# Designing a nanobody against the protein component of ribonuclease P

The target is the protein component of bacterial ribonuclease P: MVPVNRGAFCFPRAARLGKNRNYRYVYRKGKSFPSRSVVLIYLRAKELKIGFSVSGKVGNAVVRNRVRRWLREDVRLLRPNLKPGKYIFVARSSAAEIEHGALTREIRRTLERAELLKEDQ

The starting binder is a nanobody (VHH) of 120 residues: QVQLVESGGGMVQPGGSLRLSCAASGFTFDDYYMSWVRRAPGKGPEWVSSIFFDGSMTLYADSVKGRFTISRDNAKNTLYLQMNSLKPEDTALYYCAKVSTLEGGDYDDWGQGTQVTVSS

The two are predicted to dock like this:
């Protein structure tokens, strides 16, 4: 039987932005790349740090936790292919009504538009 | 095609108030951060305030914090700056800017500005 708490290791602590102070700095200095359901905020840096933001405008706690899990899952799978820097993935209110597959495609397309995916040769 | 039209400037005595407006067109307004930037006589541009695309976060320069309030109405494609407790050093041409960065010098598009003059 697989333990229920396996999700705690899906996104390593070292890759997280951490405290509110780090989020505020990336919000202030980072460049935004908007899409329909997600806004990517990116700041060039040597380290790879990733944060997620799902405001109350997205929905109640159940909806927000679902959207946050989907964001984390999608970005975790893309993490090996991300260029260095500090990322915040901000859910917009339309994320409450989106299917996970559509969100996944939107995230990848946004990263491609921002030129933040590593090239495979 | 981007148009940003500022209004609401004027002359006011120290301690007075003004409310600036910026009408936006030619782009999807609620996709972008918006900023107020000012240029005092003989000076370069100075960032004043920025607001998140959905209005959920606001930032202010230290020189205006507590006196100025930025807001936006995405249904009307309009940005606002409420300026209270005005000081002579607030005298400047105030610009509305469409931006990709909340704080700093990356301004995608600017309006023509509206003059604010604070004098006794």

The site on the target is rich in basic residues. Helices contribute Arg24, Tyr27, Arg28, Lys29 and Lys57; strands contribute Lys31, Ser32, Pro34, Val39 and Ile41; and loops add Gly30 and Arg92. Numbering is sequential along each chain and follows no antibody scheme.

All structures and effects on binding described here are computed, not measured. Each mutant is made from, and compared with, the best design so far, called the working design. Initially this is the starting nanobody, which cannot be placed on the target with confidence.

## 1. D31N

The CDR1 swap D31N leaves predicted affinity about the same. The binder's new Asn31 rests against target Pro34 and hydrogen-bonds to target Arg92, but the starting design offers no reliable contacts for comparison. The working design keeps Asp31.

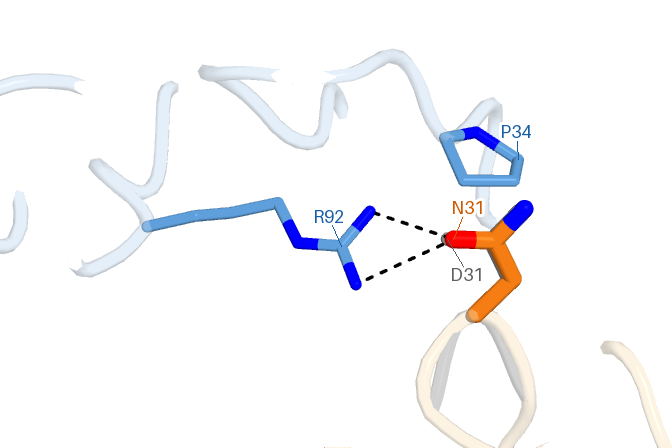
D31N beside target Pro34 and Arg92, with the old binder laid onto the new pose, the old side chain in gray, the new one in orange and target residues in blue. Each close-up shows one of several predicted models, with close polar atoms joined by dashes; only those that persist from model to model count as bonds in the text.

## 2. V99T

With V99T, in CDR3, predicted affinity rises, and the mutant becomes the working design. The nanobody now has a defined pose, yet its Thr99 makes no consistent contact with the target. Threonine resembles valine with one methyl group replaced by a hydroxyl, so an indirect effect on the loop is plausible, although the contacts do not explain the gain.

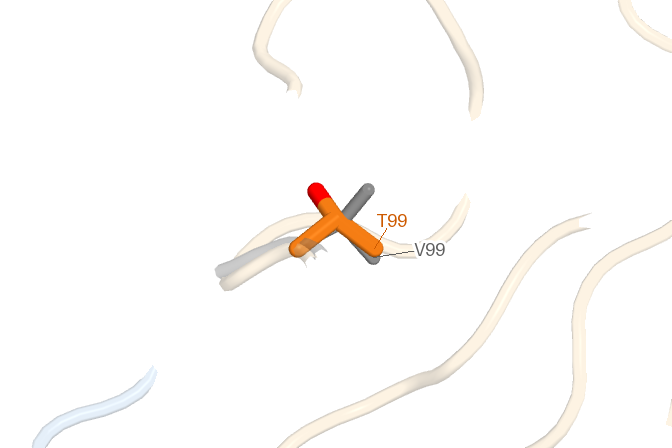
V99T, with no target residue near enough to be drawn.

## 3. D30E+Y33Q

The CDR1 double mutant D30E+Y33Q ranks better, and both swaps are carried forward. Binder Glu30 keeps the backbone hydrogen bond that aspartate makes to target Arg92 but loses the salt bridge. Binder Gln33 hydrogen-bonds to target Ser32, against which tyrosine only packs. Elsewhere, binder Glu103 gains packing against target Lys29.

An amide is a natural partner for a small polar residue, which may explain the improvement. Because the swaps arrive together, however, this mutant cannot divide the credit between them.

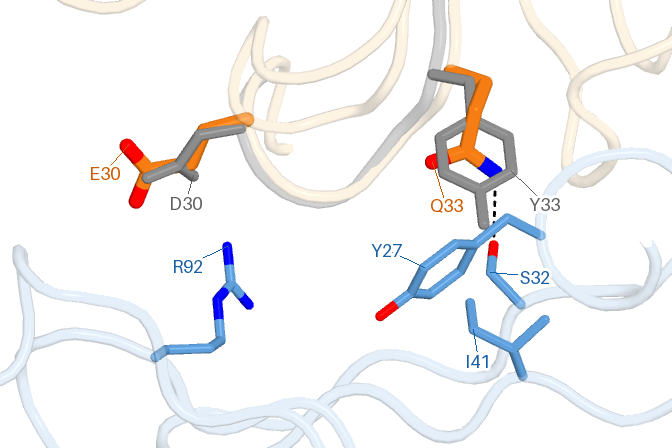
D30E+Y33Q with target Tyr27, Ser32, Ile41 and Arg92.

## 4. L102W

The CDR3 swap L102W is computed to be strongly unfavorable. Binder Leu102 lies against target Tyr27 and Arg28, whereas the tryptophan mutant has no dependable pose. The rigid indole ring is probably too bulky for the space beside this helix, and leucine stays.

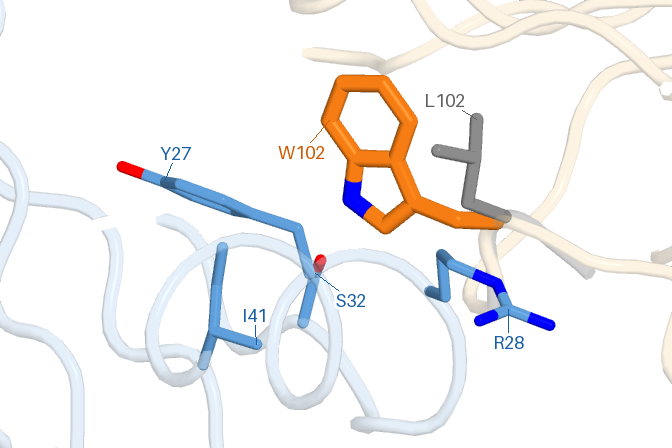
L102W among target Tyr27, Arg28, Ser32 and Ile41.

## 5. L59E

Predicted affinity falls sharply with L59E in CDR2. Binder Leu59 packs against target Arg28, and with glutamate there the complex is no longer modelled reliably. An acid might seem a good partner for arginine, but arginine also offers a hydrocarbon stem and a flat face for packing. The result suggests that this position needs nonpolar contact, so the working design is better served by its leucine.

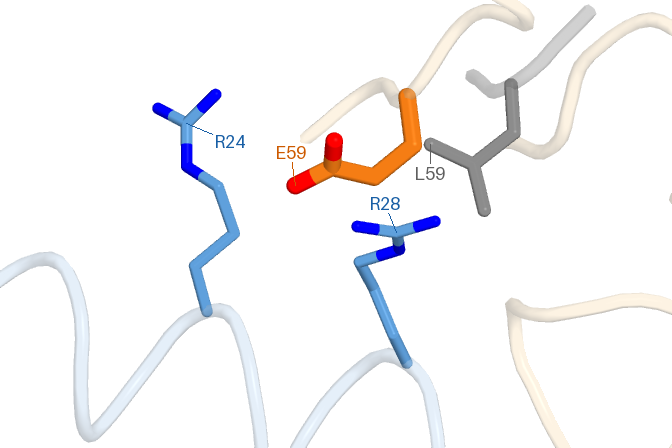
L59E near target Arg24 and Arg28.

## 6. D31I+S100P

The mutant D31I+S100P, which alters CDR1 and CDR3, ranks far lower and is set aside. Binder Ile31 still touches target Pro34, but packing replaces the salt bridge to target Arg92. Binder Pro100 retains the contact with target Lys31 and the backbone-to-backbone hydrogen bond with target Ser32, while losing serine's second hydrogen bond to that residue. Meanwhile, binder Glu30 trades its backbone hydrogen bond to Arg92 for a salt bridge, and binder Tyr32 comes against Pro34.

Each swap removes a polar interaction, and proline also restricts the backbone. Either or both could be responsible.

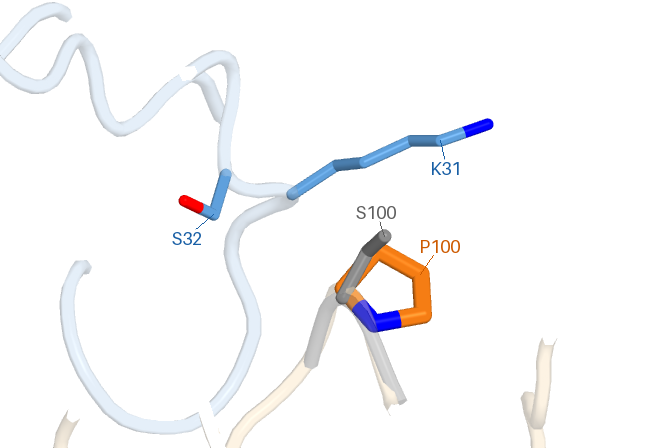
S100P with target Lys31 and Ser32.

## 7. F53Y

The modelled interaction gets weaker with F53Y in CDR2, and the swap is not kept. Both rings pack against target Val39, so the contacts show no clear cause. One possibility is that the added hydroxyl is poorly accommodated on a nonpolar patch.

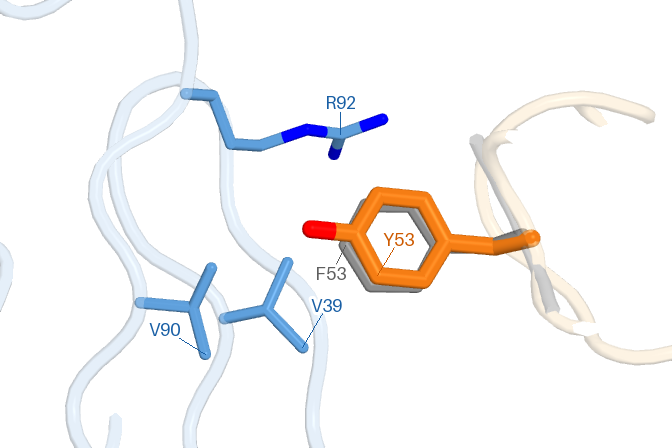
F53Y beside target Val39, Val90 and Arg92.

## 8. L102M

L102M is computed to be favorable and enters the working design. Binder Met102 keeps leucine's contact with target Arg28 but gives up the one with target Tyr27. At the same time, binder Met57 shifts its packing from target Arg24 to Arg28.

Methionine is unbranched and flexible, and may settle along the arginine more easily than leucine. Read together with L102W, this suggests that the position rewards adaptability more than bulk.

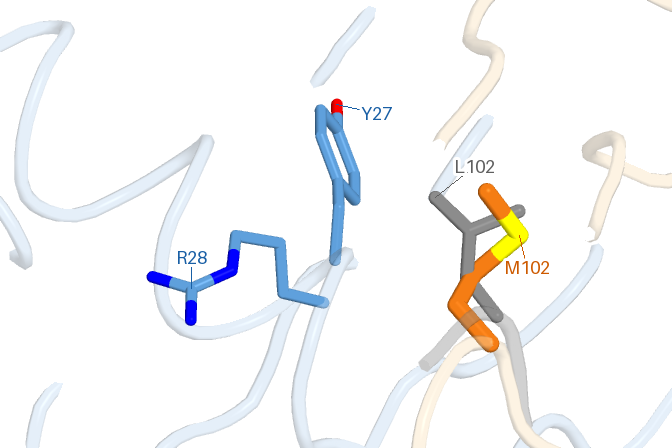
L102M with target Tyr27 and Arg28.

## 9. F53G

F53G ranks far worse and is discarded. In the working design, binder Phe53 covers target Val39 and Val90; with glycine, the nanobody's placement becomes uncertain. Removing the side chain takes away hydrophobic contact and may also loosen CDR2.

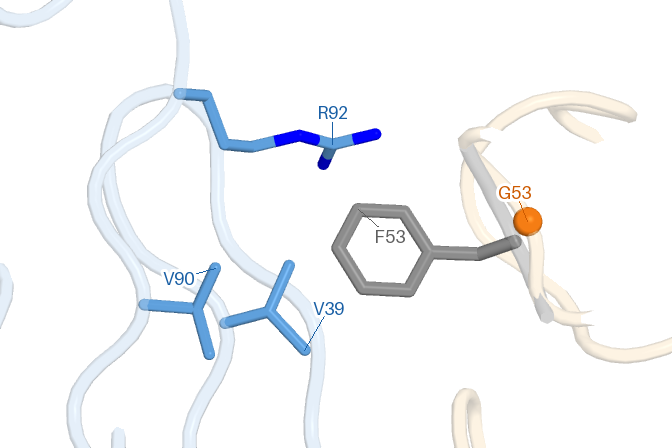
F53G laid onto the earlier design's pose, with target Val39, Val90 and Arg92.

## 10. D31K

With the charge reversal D31K, predicted affinity falls. Binder Asp31 packs against target Pro34 and forms a salt bridge with target Arg92. Lysine loses that bridge, although it touches target Pro34, Ser35 and Arg92. Other contacts appear too: binder Tyr32 meets Pro34, binder Phe53 meets Arg92, and binder Asp54 gains a backbone hydrogen bond to target Lys57.

More contacts need not make a better design. Placing a positive charge beside arginine probably outweighs the additions, and aspartate is retained.

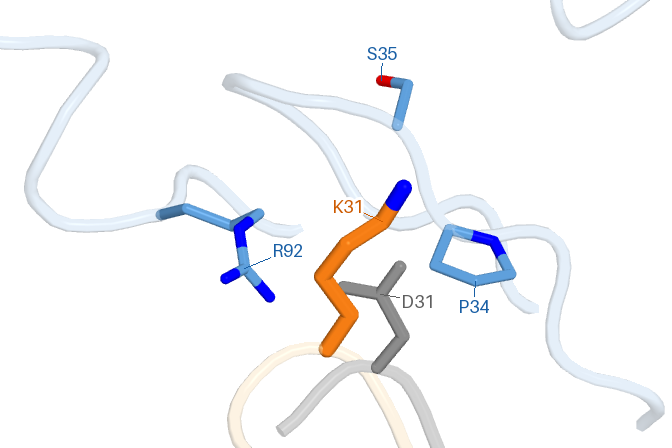
D31K near target Pro34, Ser35 and Arg92.

## 11. D54G

The CDR2 swap D54G makes the modelled interaction much weaker and is not adopted. Binder Asp54 only grazes target Lys57, yet the glycine mutant has no trustworthy pose. So slight a contact does not account for so large a loss. Aspartate may help to shape the loop, or its charge may suit the basic surface nearby.

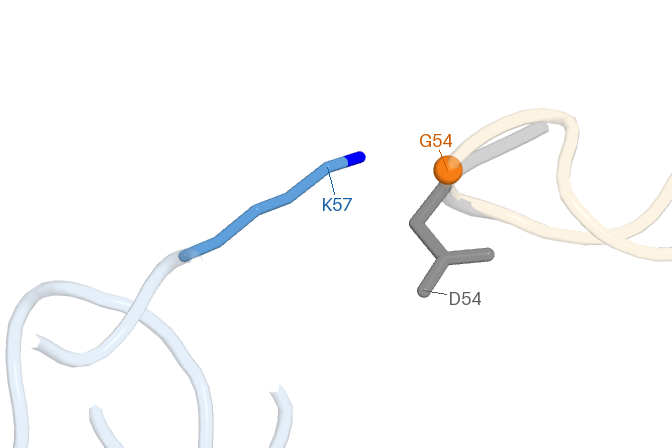
D54G laid onto the earlier design's pose, with target Lys57.

## 12. D31N

Made in the current working design, D31N again ranks about the same. Binder Asn31 preserves the packing against target Pro34 and replaces the salt bridge to target Arg92 with a hydrogen bond. A neutral acceptor of similar shape apparently serves as well as the acid, whereas the positively charged lysine does not. The working design keeps Asp31.

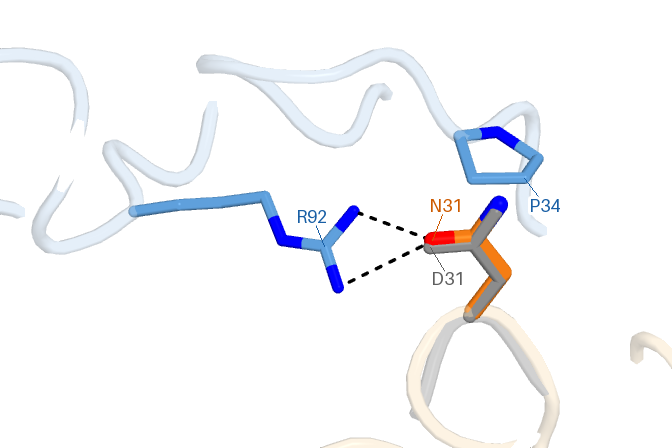
D31N with target Pro34 and Arg92.

## 13. E103D

Predicted affinity falls steeply with E103D in CDR3, so glutamate remains. Binder Glu103 packs against target Arg28, shares a backbone-to-backbone hydrogen bond with it, and forms salt bridges with both Arg28 and target Lys29. Aspartate keeps only the bridge to Lys29. A new backbone hydrogen bond between binder Asp54 and target Lys57 does not compensate.

The charge is unchanged, but the side chain is one methylene shorter. It may favor a loop geometry that draws the backbone away from the target helix.

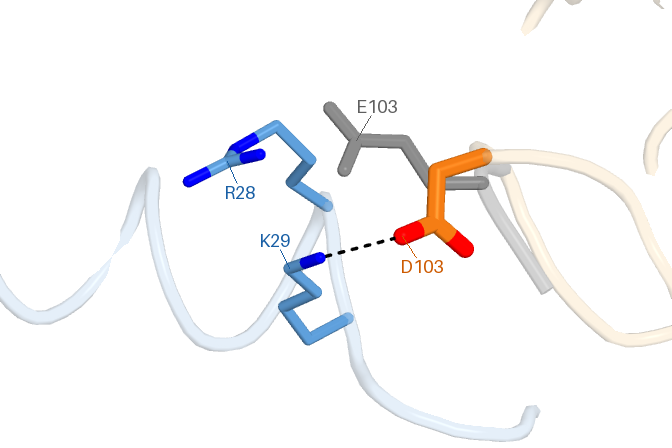
E103D beside target Arg28 and Lys29.

## 14. E103V

E103V is computed to be roughly neutral, and the working design is unchanged. Binder Val103 loses the salt bridges to target Arg28 and Lys29, along with the packing against Arg28, but it preserves the backbone-to-backbone hydrogen bond.

Compare the two swaps at this position. Aspartate keeps the charge, loses the backbone bond and ranks far lower, while valine does the reverse at little apparent cost. The backbone bond therefore seems to matter more than the charge.

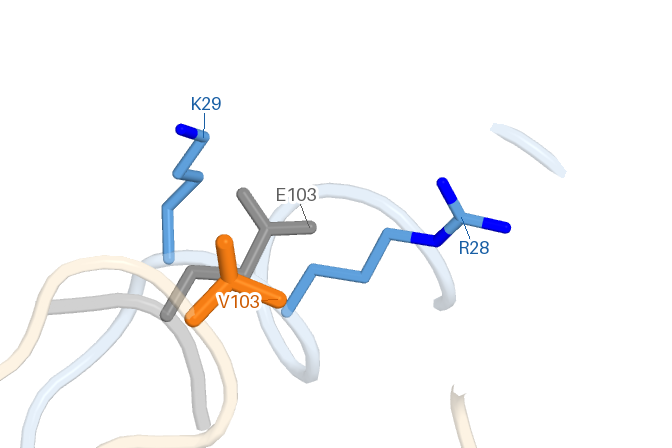
E103V beside target Arg28 and Lys29.

## 15. S100T

The modelled interaction hardly changes with S100T, and serine stays. Binder Thr100 reproduces the packing against target Lys31 and both hydrogen bonds to target Ser32. The extra methyl group seems to be tolerated without adding anything useful.

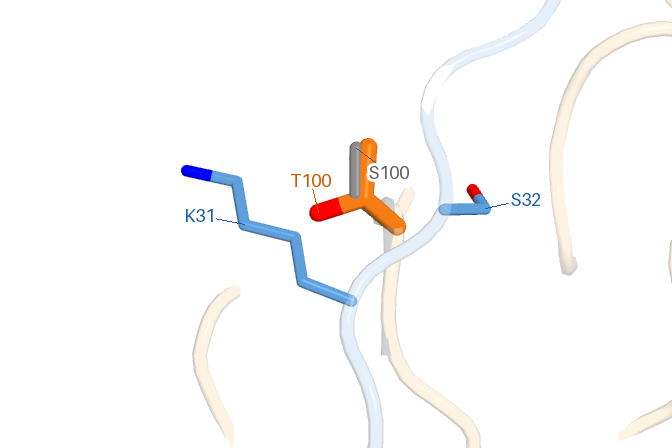
S100T with target Lys31 and Ser32.

## 16. F53L

F53L ranks higher and becomes the working design. Binder Leu53 packs against target Val39 but lacks phenylalanine's contact with target Val90, so the gain is not explained by added contacts. Leucine may simply fit this surface more comfortably. A preference for a medium-sized nonpolar side chain would agree with the losses seen for both tyrosine and glycine.

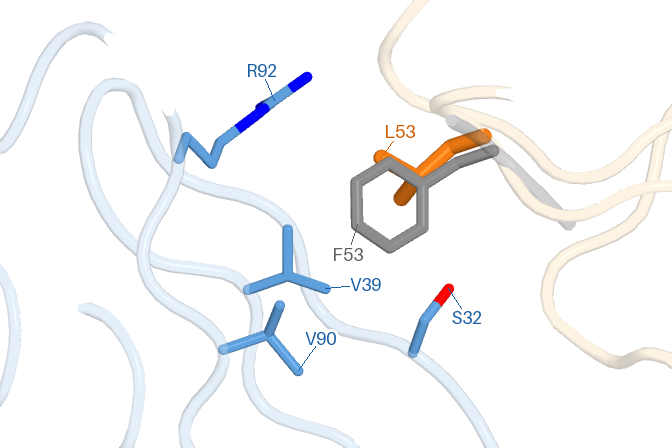
F53L among target Ser32, Val39, Val90 and Arg92.

## 17. Q33Y

The reversion Q33Y is computed to be highly unfavorable, and glutamine is retained. Binder Gln33 hydrogen-bonds to target Ser32, and restoring tyrosine leaves the nanobody without a convincing pose. This isolates one half of D30E+Y33Q and shows that glutamine matters in the present background. Tyrosine is compatible with a defined pose in the V99T mutant, so the size of the penalty probably depends on the other swaps.

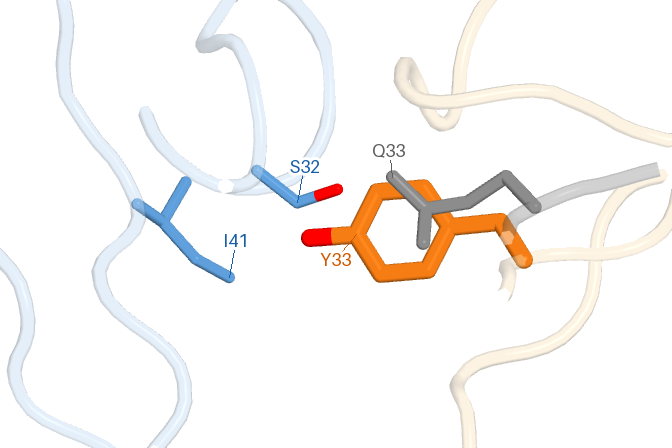
Q33Y near target Ser32 and Ile41.

## The final design

The best design overall is mutant 16, which carries D30E+Y33Q+F53L+V99T+L102M. It ranks far better than the starting nanobody, and its interface is predicted with confidence.

Its sequence is: QVQLVESGGGMVQPGGSLRLSCAASGFTFEDYQMSWVRRAPGKGPEWVSSIFLDGSMTLYADSVKGRFTISRDNAKNTLYLQMNSLKPEDTALYYCAKTSTMEGGDYDDWGQGTQVTVSS

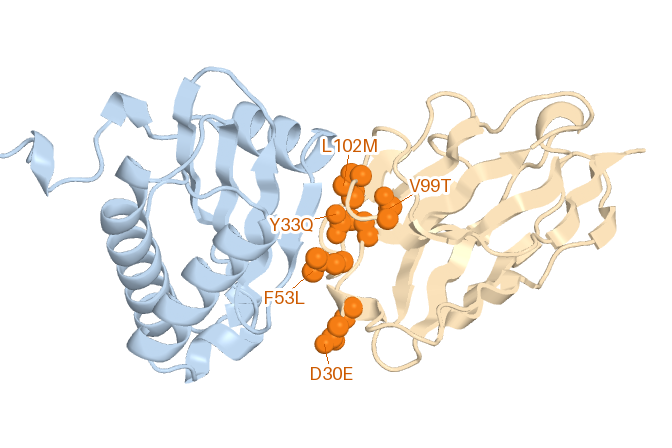
The whole final complex, with the target in pale blue, the binder in pale orange and the side chains that differ from the start as orange spheres.

## What the target wants from a binder

Around target Ser32 and Arg92, the predictions favor polar partners. Binder Gln33 and Ser100 both hydrogen-bond to Ser32, while binder Ser100 and Thr101 rest against target Lys31; threonine serves about equally well at position 100. Binder Glu30 makes a backbone hydrogen bond to Arg92, and binder position 31 suits aspartate or asparagine, either of which engages that arginine while touching target Pro34.

For packing, the predictions favor nonpolar side chains, of moderate size where alternatives are compared. Binder Leu53 meets target Val39, and binder Leu59 and Met102 lie against target Arg28. Binder Phe52 contacts target Tyr27 and Ile41, and binder Met57 also contacts Tyr27, although no mutant tests these two positions. At binder position 103, either glutamate or valine preserves the backbone hydrogen bond to target Arg28. Binder Thr99 and Asp54 are also worth keeping, despite little or no direct contact.

In the binder, the predictions disfavor lysine at 31, tyrosine at 33 or 53, glycine at 53 or 54, glutamate at 59, tryptophan at 102, aspartate at 103 and the combination D31I+S100P. Although the site is basic, well-placed hydrogen bonds and well-fitted nonpolar side chains appear to do more for predicted affinity than negative charge alone.